# Reading the interface of a repair endonuclease minibinder

The target is a very-short-patch-repair endonuclease from Flavobacteriaceae, possibly one domain of it: MHGEAKSDKFAFAEYLRKNATPEETKLWEYLKQRPKGYKFRRQHPFNDYILDFYCHRAKLSIEIDGPIHSTQKQYDKDRTSVINEYGISEIRFSNEEIRTNFRKVKETIIATITSITKNHSL

The starting design is a 74-residue minibinder: DKKISRREIKYIFVQLKGLIRAAKTERELDAIRAALKRGARSNNYGKKYLEFVLFVIEVIYRRQKREIRRRAAQ

Predicted starting complex, target first:
């Protein structure tokens, strides 16, 4: 048993899964159904970051945007740059979009998956 | 009480990890932990998010303490 060797980011990711926000729960209830056959994982450790939702087959990260302090904007840009450097596309939704316009959220996710997989075929 | 988004919590995790993992001795580690807990308590977080931040400090602290002890045993 290697309990002492576990990364702190894996413990943190597990905590985030167990304490999901209502918006995270709502989006997860859809994504766990594997839309268009694509498997998503939630609170997925990646480098020094934890991705809200990640599909490896589509190389797609889906983030729920919350408020961000101005001093943290460069960190957020750097995170996106690292994600893109690994060939991962990122789309973002606000908590309000999840709460009040979830139909459009689902449509955007499907359109993005379709666009990514079409480009891989071409 | 100051409320903090999940995105800000993830940013704070990365920042705390950098600070705590810089400690090379248990004395330094204990000092950094104490300072970070004092700073967290002086911020105007809501109670739920303060408890979460303190949890994150403890998780990173325990891992770094084991790493320091592992290196000392080599």
């Amino acid at each position: 048993m290697h309990g002492e060797a576990k990364s702190d980011k894996f413990a943190f990711a597990e905590y985030l899964r167990k304490n999901a926000t209502p918006e995270e729960t709502k989006l997860w209830e859809y994504l766990k159904q594997r839309p268009k056959g694509y498997k998503f994982r939630r609170q997925h450790p990646f480098n020094d970051y934890i991705l809200d939702f990640y599909c490896h087959r589509a190389k797609l990260s889906i983030e729920i945007d919350g408020p961000i302090h101005s001093t943290q904007k460069q960190y957020d840009k750097d995170r996106t740059s690292v994600i893109n450097e690994y060939g991962i596309s990122e789309i973002r939704f606000s908590n309000e979009e999840i709460r009040t316009n979830f139909r459009k959220v689902k449509e955007t996710i499907i359109a993005t998956i379709t666009s990514i997989t079409k480009n891989h075929s071409l | 009480d100051k409320k903090i988004s999940r995105r800000e919590i993830k940013y704070i995790f990365v920042q705390l990890k950098g600070l705590i993992r810089a400690a090379k001795t248990e004395r330094e580690l204990d000092a950094i932990r104490a300072a970070l807990k004092r700073g967290a308590r002086s911020n105007n977080y809501g109670k739920k998010y303060l408890e979460f931040v303190l949890f994150v400090i403890e998780v990173i602290y325990r891992r770094q303490k084991r790493e320091i002890r592992r290196r000392a045993a080599q």

The site combines a nonpolar patch, target F12, Y15 and L16, with acidic target residues including D8, E24, D48, D52, D65 and D76. The binder meets it mainly through helices 1 and 3.

Nothing is measured in a lab: both the structures and the effects of swaps are computed predictions. Swaps always name binder residues, and each trial builds on, and is compared with, the best design so far.

## The two contact helices

Problem: Binder R6 forms a salt bridge with target E24, hydrogen-bonds to the target backbone at L16 and N19, and touches target L16 and T21. Is the predicted effect of R6Y on affinity positive, negative, or null?

Solution: Negative, so R6 stays. The tyrosine cannot be placed reliably, but losing the charge opposite target E24 is a plausible cause.

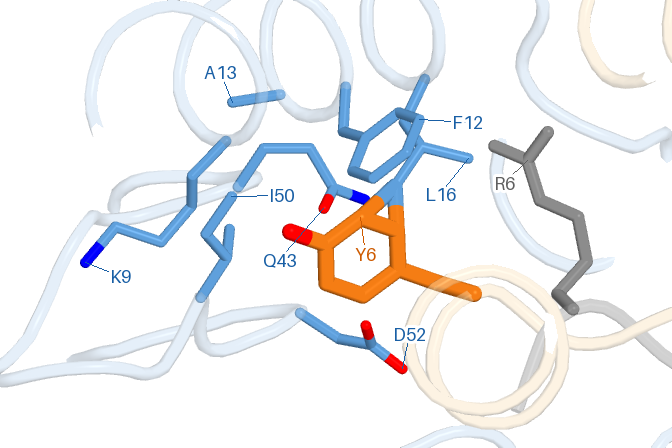
R6Y near target F12, L16 and Q43, with the old side chain gray, the new one orange and target residues blue. In every panel, a dashed line is a polar contact in that particular model; a bond that most other predictions lack is treated as absent in the text.

Problem: Binder V59 and R63, on helix 3, both rest against target D8. Should I prioritize V59L+R63F when choosing which binders to make?

Solution: Yes; predicted binding rises greatly, and both swaps carry forward. L59 meets target A11 and F12, while F63 covers target A5, S7, D8 and A11. Binder I60 eases off target D8. Broader nonpolar packing probably helps, though neither swap can claim the credit alone.

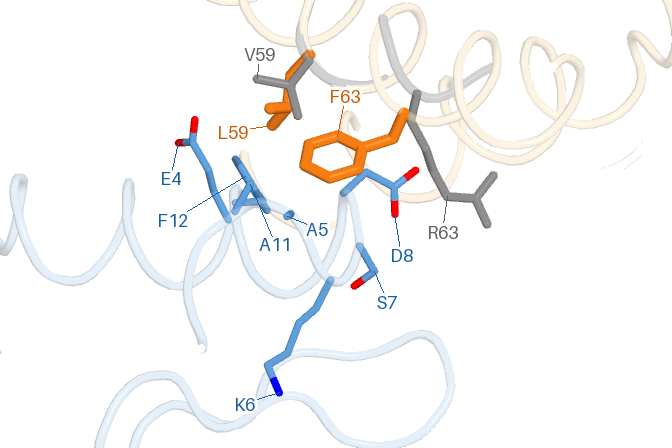
V59L+R63F beside target A5, S7, D8, A11 and F12.

Problem: On helix 1, binder K17 now only grazes target D8 and D48. If the binder carried K17R, would its modelled binding get stronger?

Solution: Yes, much stronger, and the swap is kept. R17 forms salt bridges with both acids and lies against target D8 and K9. Its broad charged tip likely spans the acids well enough to outweigh repulsion from target K9.

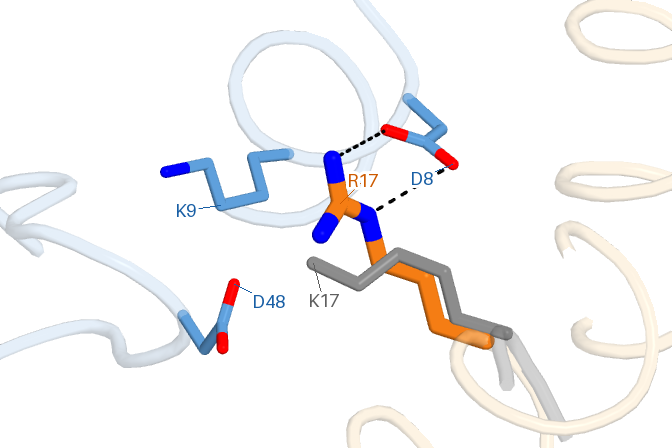
K17R with target D8, K9 and D48.

Problem: Binder R7, on helix 1, pairs with target D65 and D76, bonds to the target's G66 backbone and touches target I68, near positively charged target R92. Does R7Y leave predicted binding unchanged?

Solution: Yes, about unchanged, so R7 stays. Y7 contacts target I68, Q72 and Y75 and hydrogen-bonds to target D76, while binder S5 loses its bond to target P67. Ring packing and relief from repulsion may offset the lost salt bridges.

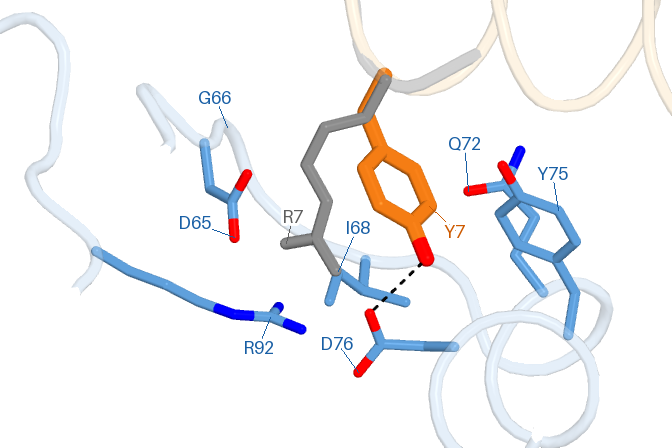
R7Y among target D65, I68, Q72, Y75 and D76.

## Around the target's aromatic residues

Problem: Binder F13, on helix 1, touches target D8, K9 and F12; binder F52, on helix 3, touches target F12 and Y15. Assume F13I+F52Y is introduced. Is binding predicted to drop?

Solution: Yes, so the pair is set aside. I13 retains only target F12, and Y52 only target Y15. Reduced aromatic packing may cost more than neighboring binder residues recover through new contacts.

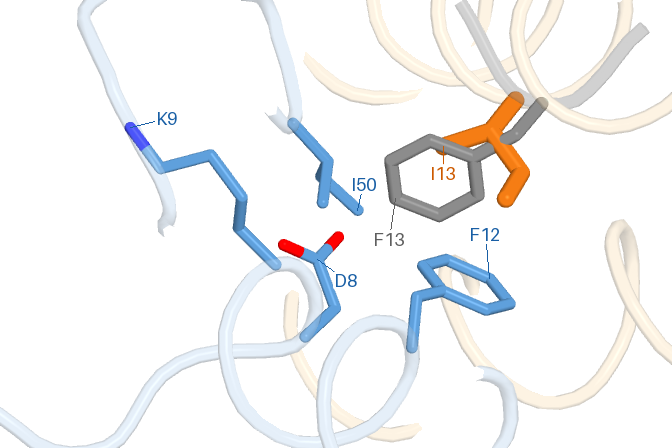
F13I beside target D8, K9 and F12.

Problem: On helix 3, binder F55 leans on target Y15, and binder I60 skims target D8. Does predicted binding get worse or better with F55Y+I60A?

Solution: Much worse, and neither is kept. The contacts remain alike and do not explain the drop.

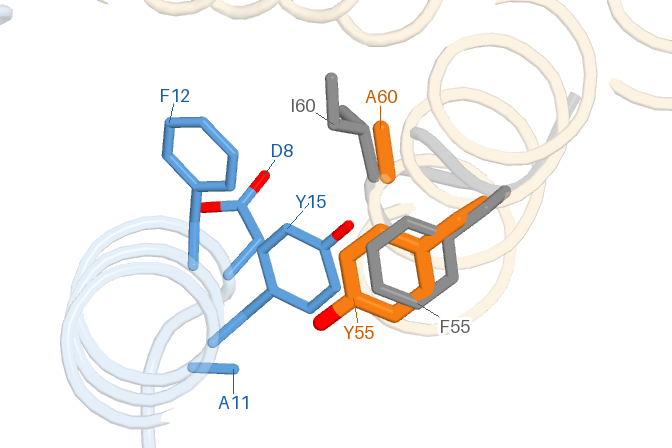
F55Y+I60A near target D8, F12 and Y15.

Problem: Binder R21, on helix 1, now hardly reaches target D8. Is the computed effect of R21K on affinity positive, negative, or null?

Solution: Essentially null; R21 stays. K21 keeps the same charge and marginal contact, which probably explains the tolerance.

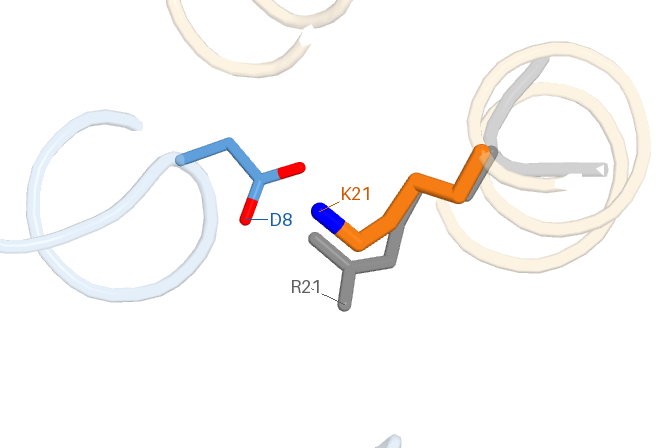
R21K beside target D8.

Problem: Binder Q15, on helix 1, brushes target Y75. Should I prioritize Q15M?

Solution: There is no particular reason to; expected binding is about the same, and Q15 stays. M15 makes no lasting target contact, suggesting a peripheral position.

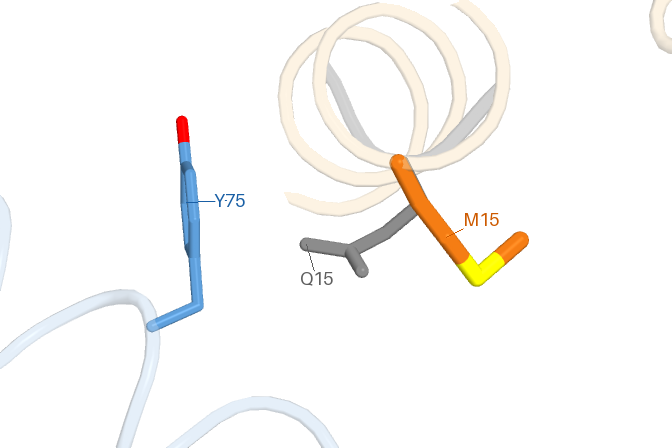
Q15M near target Y75.

Problem: Binder F55 rests on target Y15, and binder F63 on target S7, D8 and A11. Would F55D+F63V strengthen predicted binding?

Solution: No, it weakens instead, and the pair is dropped. D55 has no stable partner, V63 touches only target D8, and binder L59 leaves target F12. Losing both rings probably outweighs new hydrogen bonds from binder R21 and R66.

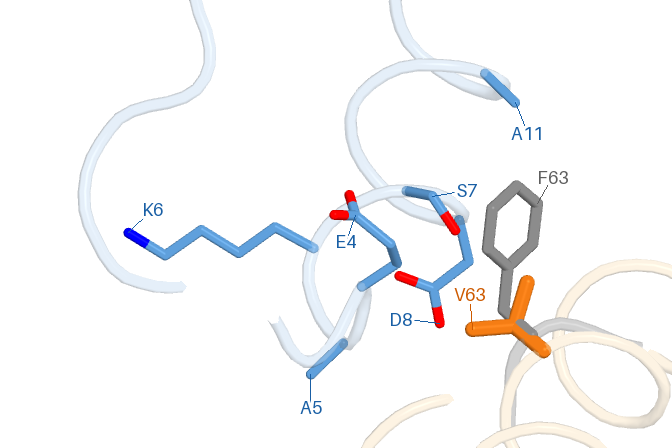
F63V with target S7, D8 and A11.

## The basic face of helix 1

Problem: Binder K10 pairs with target D52, hydrogen-bonds to target Q43 and the I50 backbone, and touches target L16 and I50. Binder F63 covers target S7, D8 and A11. Does K10R+F63M leave modelled binding unchanged?

Solution: No, it falls sharply, so neither is kept. R10 holds the salt bridge but loses the hydrogen bonds and approaches positively charged target R79. M63 reaches only target D8. Lysine's compact tip may fit better, though either swap could be responsible.

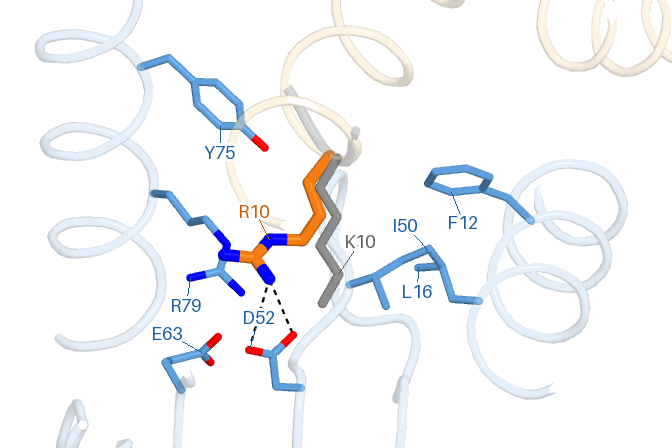
K10R among target I50, D52 and R79.

Problem: Binder R6 engages target E24 and the L16 and N19 backbone, while binder Y11 lies on target Q72 and Y75. With R6S+Y11E, is binding predicted to drop?

Solution: Yes, steeply, and the pair is discarded. S6 makes only a hydrogen bond to target E24, while E11 keeps tyrosine's partners. Serine's short reach may hurt, as may adding negative charge near an acidic surface.

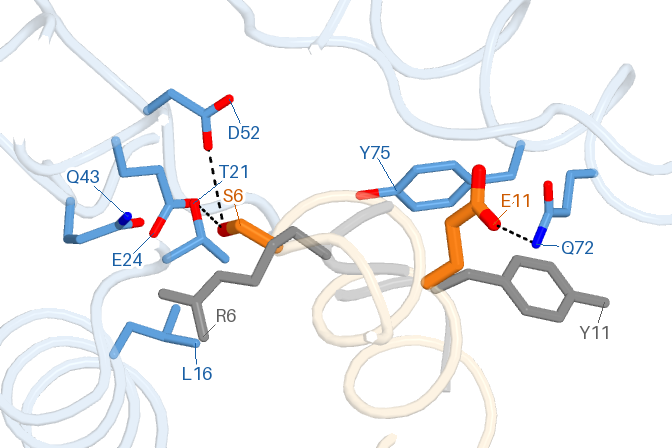
R6S+Y11E with target E24, Q72 and Y75.

Problem: Binder R6 has those same partners, and binder F13 touches target D8, K9 and F12. Is binding expected to get worse or better with R6K+F13H?

Solution: Far worse, so neither carries forward. K6 reproduces arginine's contacts, and H13 loses only target D8. These small changes hardly explain the size of the drop, although polar histidine may suit target F12 less well.

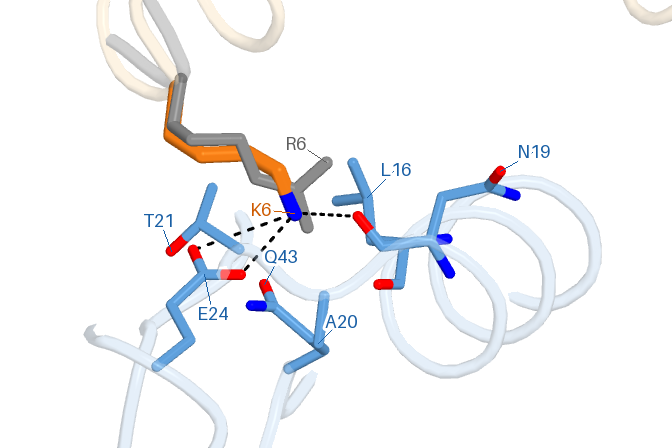
R6K beside target L16, N19, T21 and E24.

Problem: Binder R7 pairs with target D65 and D76, and binder F63 covers target S7, D8 and A11. Is the predicted effect of R7D+F63R on affinity positive, negative, or null?

Solution: Negative; both are dropped. D7 still bonds to the target's G66 backbone but faces the like charge of target D65. R63 misses target A11, and binder L59 slips off target F12. Repulsion and poorer packing may both contribute.

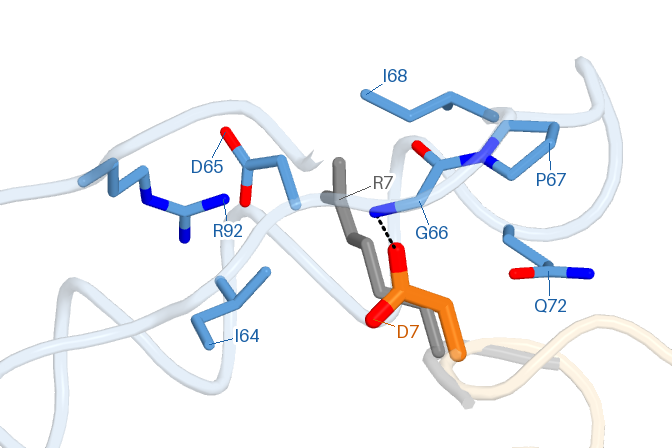
R7D near target D65, G66 and R92.

Problem: Binder R6 and K10 pair with target E24 and D52 respectively, and both bond to the target backbone. Should I prioritize R6N+K10S?

Solution: No, leave it aside; predicted binding falls heavily. N6 hydrogen-bonds to target E24, and S10 to target Y75. These short, neutral side chains apparently cannot replace the salt bridges and backbone bonds.

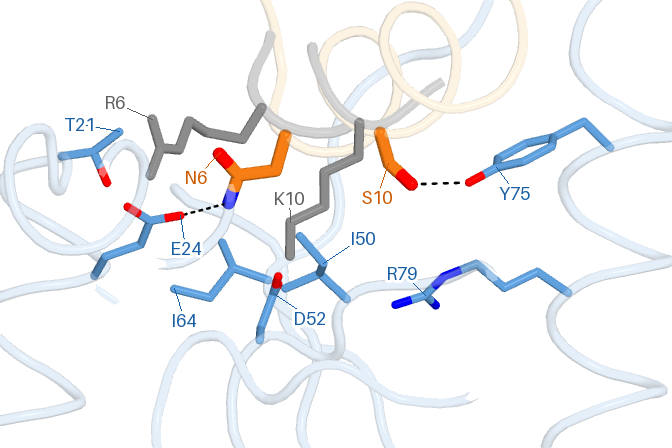
R6N+K10S with target E24, D52 and Y75.

Problem: Binder R6 reaches target L16, N19, T21 and E24, while binder I60 grazes target D8. If the binder carried R6M+I60T, would computed binding get stronger?

Solution: No, it would weaken, so neither is adopted. M6 touches only target L16, and T60 settles against target D8. Methionine offers length without charge, a likely cost, though threonine may share the blame.

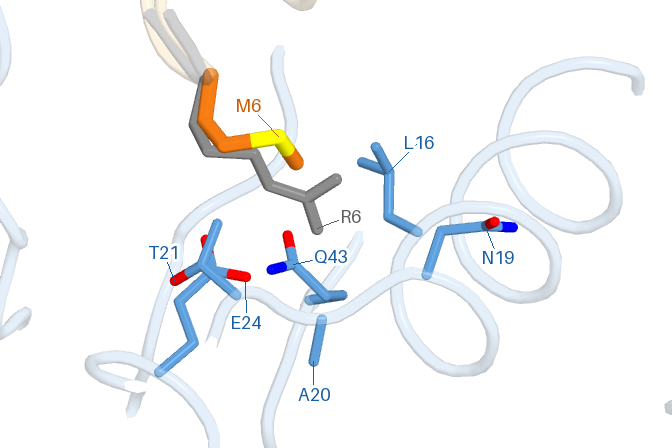
R6M near target L16, N19 and E24.

## Along the flanks of the helices

Problem: Binder I4, in the loop before helix 1, has no regular target partner; binder I9, within that helix, touches target F12. Does I4P+I9A leave predicted binding unchanged?

Solution: No, it goes up, and both swaps carry forward. P4 still lacks a partner, A9 only brushes target F12, and binder R17 is no longer close to target K9. The contacts give no clear explanation, though less repulsion, a stiffer loop or alanine's preference for helices might help.

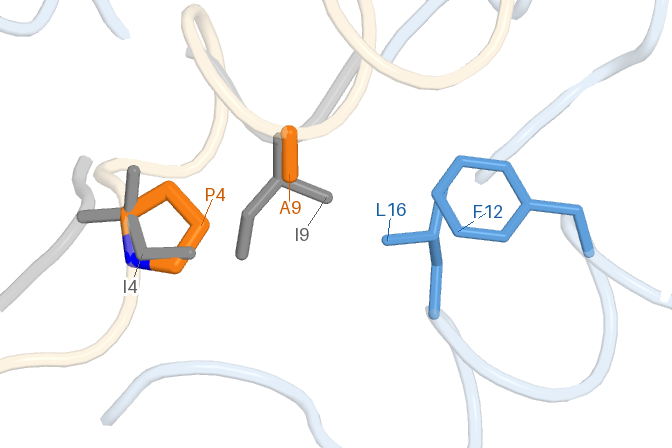
I4P+I9A with target F12 and L16.

Problem: Binder E8, on helix 1, skims target Q72, and binder V56, on helix 3, skims target F12. Assume E8L+V56I is introduced. Is binding predicted to drop?

Solution: No, it is predicted to stay roughly level, and neither is kept. L8 remains marginal, while I56 rests against target F12. That extra contact may be too minor to matter.

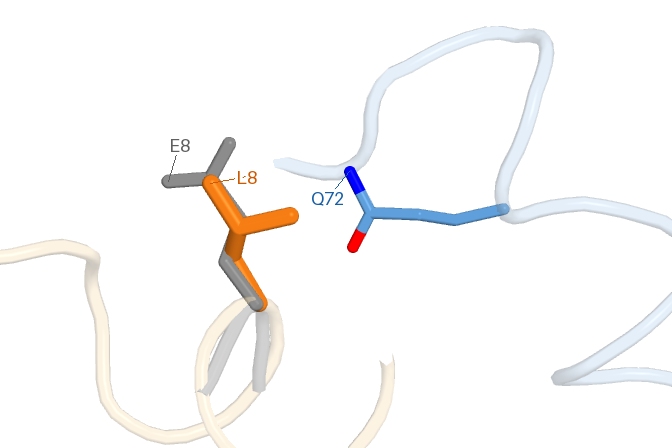
E8L beside target Q72.

Problem: Binder I60, within helix 3, makes only glancing contact with target D8. Does modelled binding get worse or better with I60P?

Solution: Much worse, so I60 stays. P60 touches target D8, but binder F13, F52 and L59 lose their contacts with target D8, Y15 and F12 respectively. Proline cannot donate a backbone hydrogen bond and probably distorts the helix.

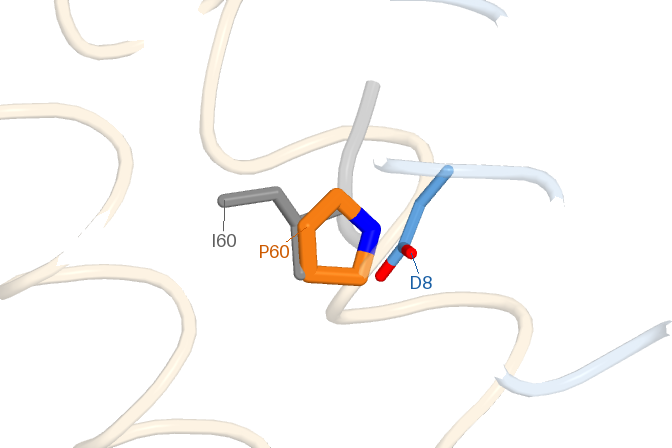
I60P beside target D8.

Problem: Binder R7 pairs with target D65 and D76, and binder I60 scarcely meets target D8. Is the expected effect of R7I+I60R on affinity positive, negative, or null?

Solution: Negative, and the pair is dropped. I7 touches target I68 and Y75 without polar bonds. R60 gains a salt bridge to target D8 as binder R17 loses its own, so the new pairing may merely displace an existing one.

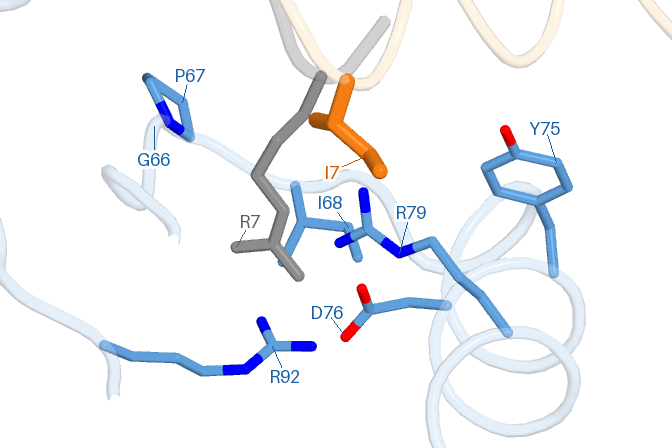
R7I among target I68, Y75 and D76.

## What the target wants from a binder

The best design overall carries I4P+I9A+K17R+V59L+R63F and is predicted to bind far better than the start, with a confidently modelled interface.

Its sequence is: DKKPSRREAKYIFVQLRGLIRAAKTERELDAIRAALKRGARSNNYGKKYLEFVLFVIELIYRFQKREIRRRAAQ

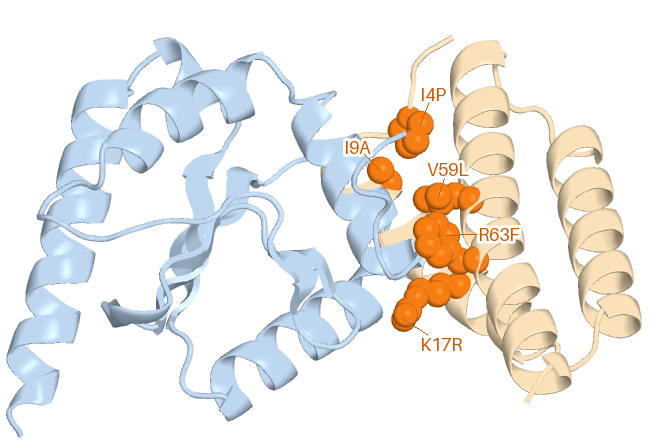
The final complex, with the target pale blue, the binder pale orange and side chains that differ from the start as orange spheres.

On binder helix 1, the predictions favor long, positive side chains: R6 for target E24, K10 for target D52, and R17 for target D8 and D48. Single swaps support R6 and R17, whereas the case for K10 rests on pairs. Binder position 7 accepts arginine or tyrosine, both of which bond to target D76.

Around target A11, F12 and Y15, they favor large nonpolar side chains: binder F13, F52, F55, L59 and F63. These preferences, like that for binder P4 with A9, come from paired swaps. Binder positions 8, 15, 21 and 56 tolerate the changes tried.

The predictions argue against proline within helix 3 and, less directly, against short, neutral side chains at binder positions 6 and 10, an acid facing target D65, and removal of the binder's interface phenylalanines.